# Designing a minibinder for a Kickxellaceae J domain-containing protein

The target, a J domain-containing protein from Kickxellaceae: MSVHEANDVERLLKHEETQLSRQTEVERIMSLSMLDPFAILSLPLTCTPQDVKLAYRSKSRLIHPDKTTHANAREAFERLKKAETELMDDEKRKSILTMVDEAKRELAVEWTKEVESGKRQEFDVVSKEFEKAAMEKYRAIMVDIEWRRRQRVKQEMAAEGAAASKREEEVKEKKRKRDEEKAWEDKREERVSSWRNFQKKSKKSKKSKGAKSSATPSSK

The starting minibinder: MKVIINGEEFSPEEALEALEQAVEQIESGELSEDGDVEFIYEGEDGIEYTLTLEKVEAILENIKNMPHDSDPAEDAEALIFVIEYMLIM

Structure prediction before any mutation:
Amino acid sequence: MSVHEANDVERLLKHEETQLSRQTEVERIMSLSMLDPFAILSLPLTCTPQDVKLAYRSKSRLIHPDKTTHANAREAFERLKKAETELMDDEKRKSILTMVDEAKRELAVEWTKEVESGKRQEFDVVSKEFEKAAMEKYRAIMVDIEWRRRQRVKQEMAAEGAAASKREEEVKEKKRKRDEEKAWEDKREERVSSWRNFQKKSKKSKKSKGAKSSATPSSK
Amino acid sequence: MKVIINGEEFSPEEALEALEQAVEQIESGELSEDGDVEFIYEGEDGIEYTLTLEKVEAILENIKNMPHDSDPAEDAEALIFVIEYMLIM
């Protein structure tokens, strides 16, 4: 095998390693939660906004839909962009970090109780095991917050729908009453005419001059 | 929307119980090791998400801790929400 043939084989192997790396990165991103944009960008919680921009640039080039054939490449690319957008927002980034700190405090309380009861060995809050569990707790907290928010909106919409249905029934009832009143009023001339005709029959045996009743709304 | 467990399709109303049963069978040893059981979620967008056993267990734990009515429609709503919020947002 010549030196040129050996170099060509090495170039092909490097190309396939690069393509596998693109597919692996797409799959990694698709396996992660959008609740943790730091994980999406493979950044520590202590990263700077400059770190975020650099990580986004690097990963977006790696998984760009024009360069990879993975079915989920476009969705993974959009997840990178959303993660970058969230972490570049100072208020959003600080909010995430605050909630992570709350999750760490809650987890530390729970694990301390378990150690005291003999159910858990002593632990270190900087360990990988603790940080993994803390991020799971953070995600559970965010799930609960959003679920409760959606249930409140659903209850508010149901109450508005019930009120709207009640107003519709009231409008239908008012329309029905107006239609009945109109029909009754439209037939007033028939009732008056019938009463006049009855009086004319009586008048064949007795004289009477046009008596009229007052035009006021009467009972039925 | 559907959940697929080892190629068997489940409606959202059926899926929570099916996932719970699959996890119990894995834990008891009635099913093979977790690498042999495939969990797939297909959303309304038609995108399929492969769920690891660890993710399925986390999903079930989150649902257990959530307030909802215990009927098939509420179970389905809670399941869809947890899967999508944890994976899609």

All structures and binding effects here are model predictions, and experiments might show something different.

## Step 1: H68W, M86Y and M89F

The H68W, M86Y, M89F variant was a drop, predicted to bind far worse than the starting design. In the binder, M86 on helix 3 had hydrogen-bonded to the backbone of target S33, while loop residues H68 and M89 only grazed the target. Three bulky aromatics may have been hard to accommodate, but the variant had no reliable pose to show it.

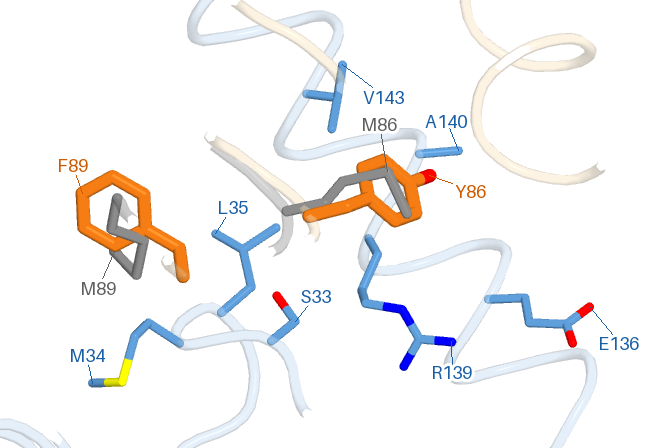
M86Y and M89F laid onto the parent's pose near target S33, M34 and L35, with old side chains gray, new ones orange and target residues blue. These views use one predicted model apiece and draw its polar contacts as dashes; the text follows the consensus of the predictions, so the two can differ.

## Step 2: E48P and E74V

Let's talk about E48P with E74V: the pair hurt predicted binding. Binder E74, on helix 3, had formed a salt bridge with target K154, which valine cannot do. E48 had no lasting target contact, but proline could have disturbed its strand. The pose became uncertain, and either swap might have been responsible.

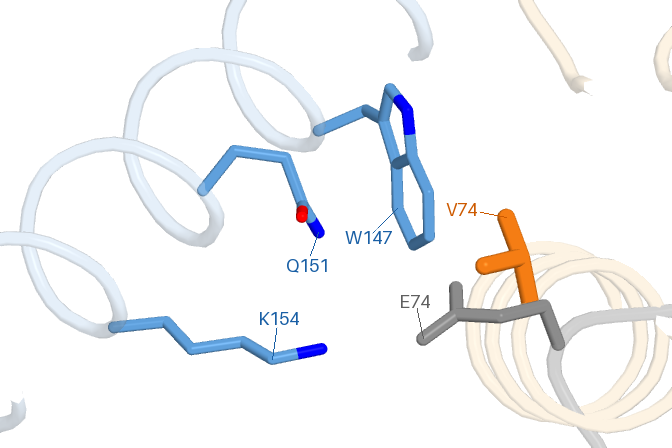
E74V beside target W147, Q151 and K154.

## Step 3: E74M and E77V

Computationally, the binder carrying E74M and E77V bound much less favorably than the parent. Both helix 3 glutamates had paired with target K154, and E77 also lay against target W147. No dependable pose emerged, possibly because the lysine had lost both of its acidic partners.

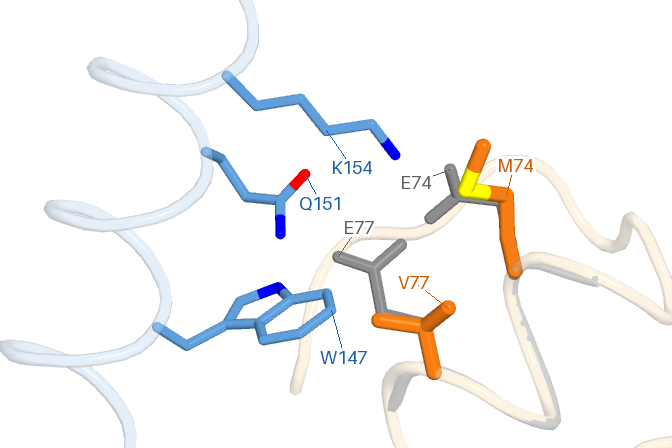
E74M and E77V laid onto the parent's pose near target W147, Q151 and K154.

## Step 4: M66L

Here's my read on M66L: probably a gain in affinity. In this binder loop, methionine had rested on target W147, whereas leucine reached V143 and D144 as well. Its compact, branched side chain seemed to fit that stretch of target helix better. This variant became the parent.

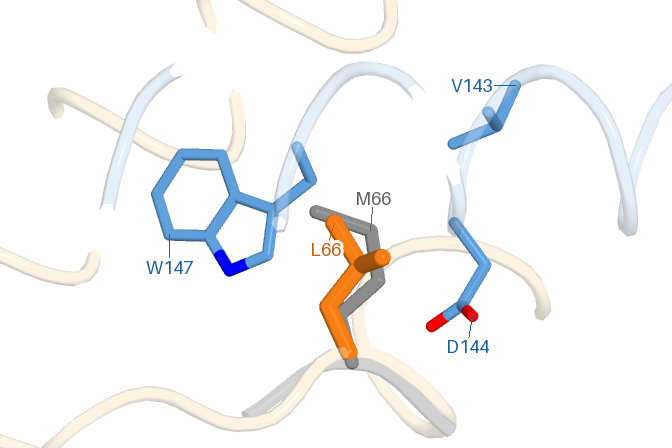
M66L with target V143, D144 and W147.

## Step 5: Y49R, E77D and F81A

The Y49R, E77D, F81A variant was discarded, with far weaker predicted binding. Binder Y49, on strand 4, had leaned on target M30, and F81, on helix 3, had covered target V143, E146, W147 and R150. The swaps put a charge by M30, shortened an acid serving K154 and removed a central ring. Any of these could have contributed, and no trustworthy pose remained.

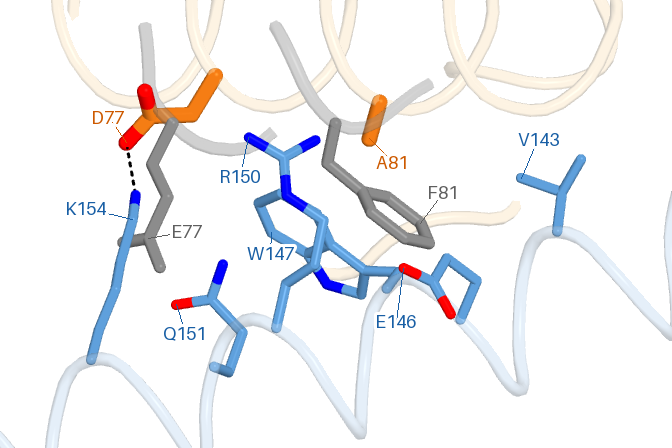
E77D and F81A with target V143, E146, W147, R150 and K154.

## Step 6: K55Y and I63V

Next came K55Y with I63V, both on helix 2, and they helped predicted binding. Lysine had hydrogen-bonded to the backbone of target S31. Tyrosine spread across S31, L32 and S33 and bonded to the S33 backbone instead. Binder N62 also gained contact with target V143, and binder M86 a backbone-to-backbone hydrogen bond with target M34.

Position 63 had no steady target contact either way, so tyrosine looked the likelier contributor, though it was not tested alone. Both swaps were carried forward.

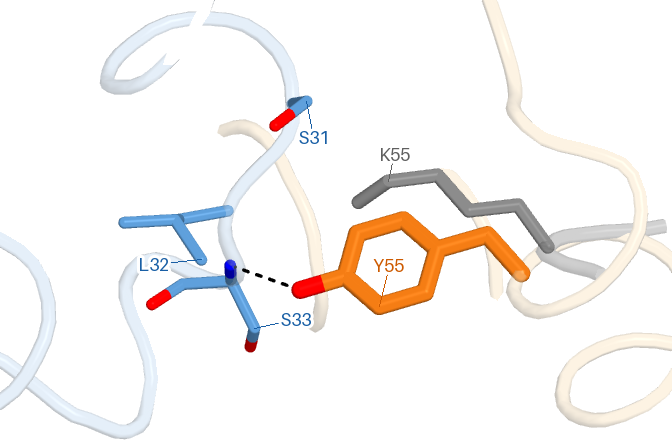
K55Y beside target S31, L32 and S33.

## Step 7: Y55D, F81L and I88S

In the model, the binder carrying Y55D, F81L and I88S bound far less well than the parent. Aspartate gave up the tyrosine's hold on target S31 to S33, and leucine no longer reached target R150. Binder N62 lost its packing, and M86 its bond to target S33. S88, on helix 3, added hydrogen bonds to target L32 and R79, but these apparently could not offset the losses.

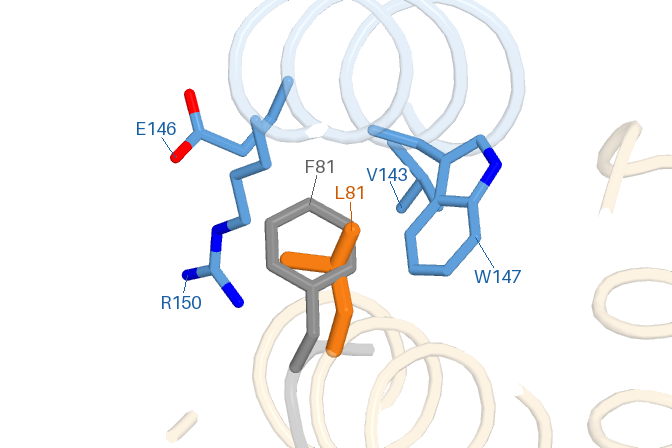
F81L with target V143, E146, W147 and R150.

## Step 8: E77I and L87V

My read on E77I with L87V: probably no real difference in affinity. Isoleucine kept the contact with target W147 but lost the K154 salt bridge. Valine, on helix 3, preserved the backbone hydrogen bond to target R79, while binder M86 lost its bond to target M34. The E77 charge therefore seemed dispensable here, perhaps because binder E74 remained. The parent stayed.

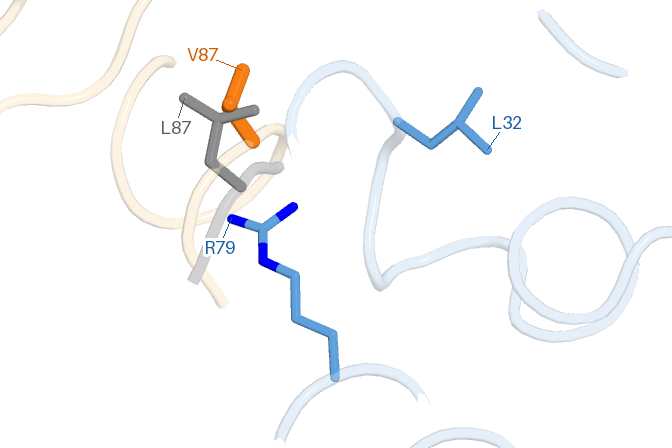
L87V near target L32 and R79.

## Step 9: A58S

The A58S variant brought no predicted gain or loss. Neither alanine nor serine at this helix 2 position touched the target consistently, which may explain the tolerance. Binder Y55 slipped off target S31 without apparent cost, and the swap was set aside.

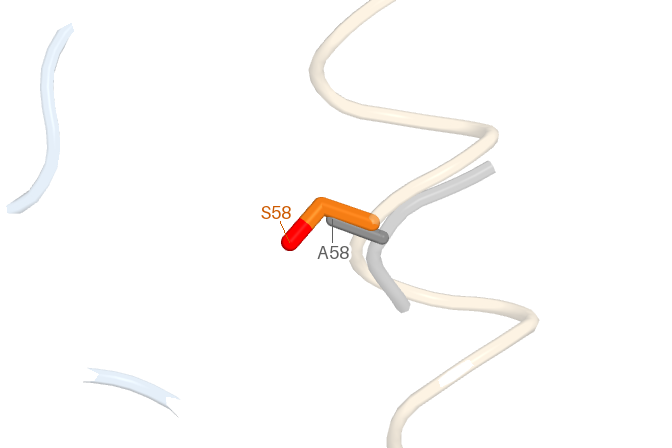
A58S, with no target residue close enough to draw.

## Step 10: N62T

Now for N62T, which hurt predicted binding. On helix 2, asparagine had lain against target A140 and V143, while threonine reached only V143. Binder Y55 and M89 also lost contact with target S31 and M34, respectively, though E48 gained a backbone bond to target N72. Threonine branches close to the backbone and may have suited this helical site less well.

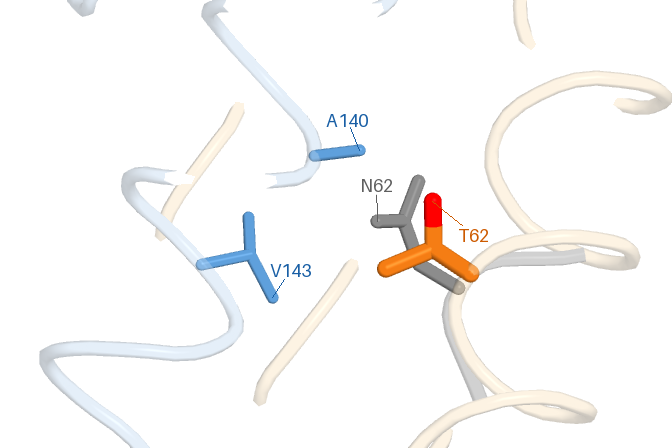
N62T beside target A140 and V143.

## Step 11: P67D, A78E and Y85V

Computationally, the binder with P67D, A78E and Y85V bound much worse than the parent. The loop proline had packed against target W147 and hydrogen-bonded to it through its backbone, and aspartate did neither. On helix 3, E78 still touched W147 but brought a charge to the ring. V85 kept target L35 and V143 while losing the tyrosine's reach to M142 and E146. Poorer coverage of this largely nonpolar surface was a plausible cause.

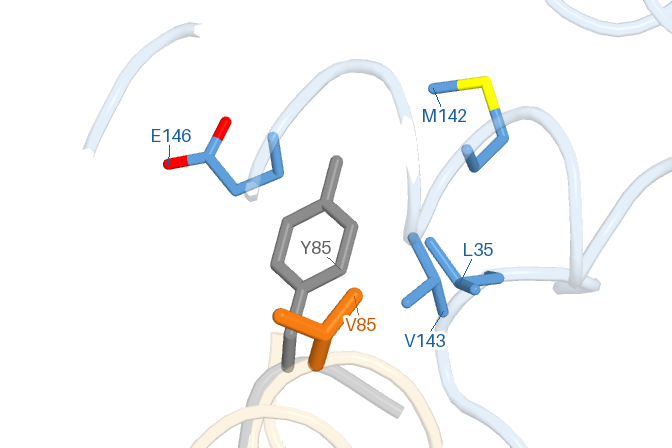
Y85V with target L35, M142, V143 and E146.

## Step 12: T50I

Here's how I read T50I: likely no real change in affinity. Both side chains at this strand 4 position only brushed target M30, so the extra hydrophobicity seemed to have little to work with. Binder M89 lost contact with target M34 and L35 at no evident cost. The parent was retained.

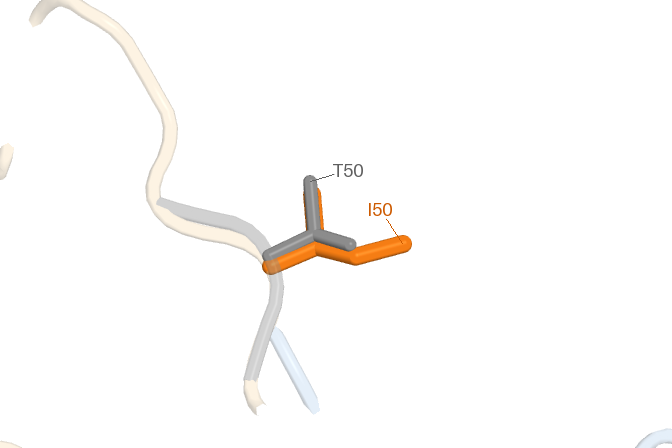
T50I, with no target residue within drawing range.

## Step 13: E48M, E77M and F81Y

The E48M, E77M, F81Y variant was a drop, expected to bind far worse. Binder M77 held neither target W147 nor K154. Yet Y81 kept the phenylalanine's packing and added hydrogen bonds to the target backbone at V143 and W147, and M48 made a backbone bond to target N72. The contacts did not fully explain so large a loss, though burying the tyrosine hydroxyl may have been costly.

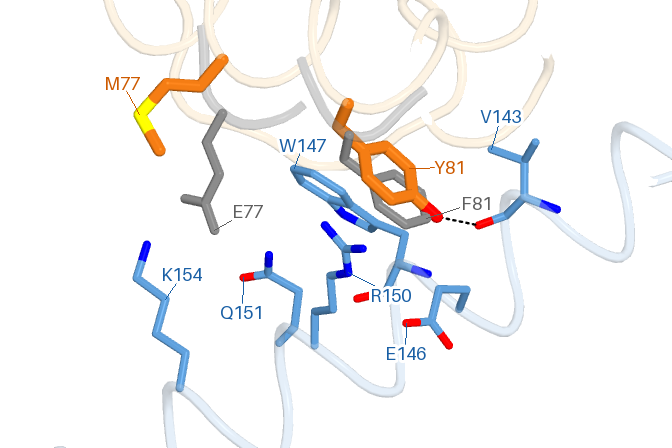
F81Y and E77M with target V143, E146, W147, R150 and K154.

## Step 14: E54Y, E77D and F81Y

Consider E54Y, E77D and F81Y: together they badly hurt predicted binding. On helix 2, Y54 traded a salt bridge with target K132 for packing on K132 and E136 and hydrogen bonds to E136 and R139. It also removed a like-charge clash with E136. The shorter D77 lost target K154 and hardly reached W147, while Y81 bonded as before. As in step 13, tyrosine at 81 came with weaker contact at 77, so their effects could not be separated.

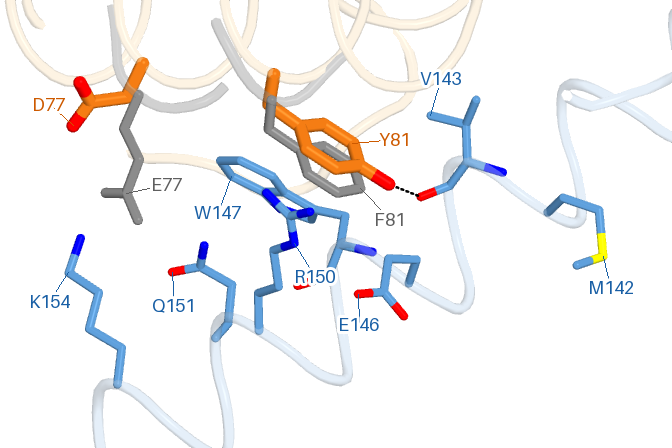
F81Y and E77D with target V143, E146, W147, R150 and K154.

## Step 15: Y55M, A58S and L87F

By the model's estimate, the binder carrying Y55M, A58S and L87F bound more favorably than the parent. Methionine touched only target S31, but F87 took over the packing on L32 and S33 while keeping its backbone bond to R79. Binder M86 gained contact with target R139, although N62, Y85 and M89 each gave up some packing.

S58 stayed clear of the target and had been neutral alone. That suggested the benefit came from positions 55 and 87, perhaps from covering the target loop with a differently placed ring. All three swaps were kept.

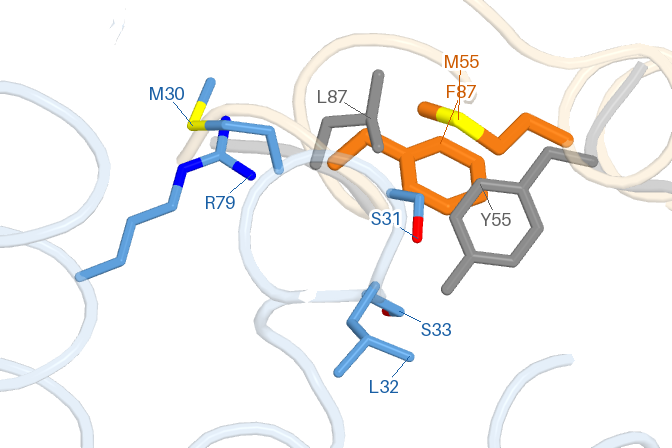
L87F and Y55M with target M30, S31, L32, S33 and R79.

## The final design

The best design overall came from step 15: MKVIINGEEFSPEEALEALEQAVEQIESGELSEDGDVEFIYEGEDGIEYTLTLEMVESILENVKNLPHDSDPAEDAEALIFVIEYMFIM

It differed from the start by K55M, A58S, I63V, M66L and L87F. It was predicted to bind far better, with a confidently modelled interface.

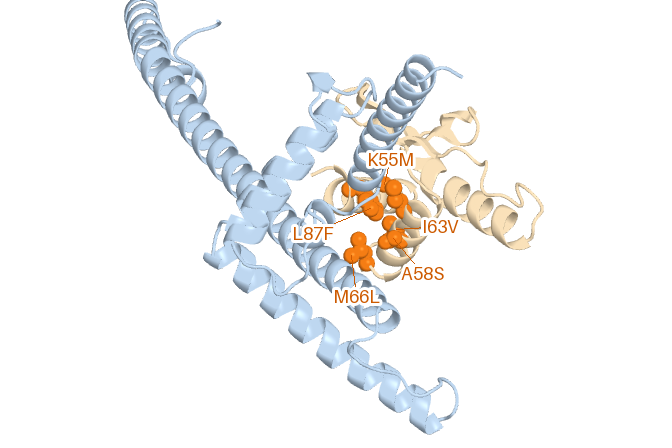
The final complex, with the target pale blue, the binder pale orange and side chains that differ from the start as orange spheres.

## What this target wants

The predictions favored nonpolar coverage of the target helix around V143 and W147. That came from binder L66, P67, a small A78 and the rings of F81 and Y85, with asparagine preferred over threonine at 62. Leucine at 66 was the only improvement traced to a single swap.

At target M30 to L35, the predictions favored aromatic or hydrophobic side chains: binder Y49, tyrosine or methionine at 55, and phenylalanine at 87 alongside M55. Backbone hydrogen bonds from binder positions 86 and 87 tied helix 3 to target S33, M34 and R79.

At the edges, the favored designs kept glutamates at binder 54, facing target K132, and at 74 and 77, facing K154. Isoleucine was tolerated at 77, and so were the modest swaps at 50 and 58.

The changes to avoid, on these predictions, were replacing F81, shrinking Y85, removing both acids near target K154, and putting charges at binder 49, 67 or 78 or aspartate at 55. These warnings all came from combined swaps, so none isolated one residue. Added hydrogen bonds did not rescue variants that lost packing elsewhere.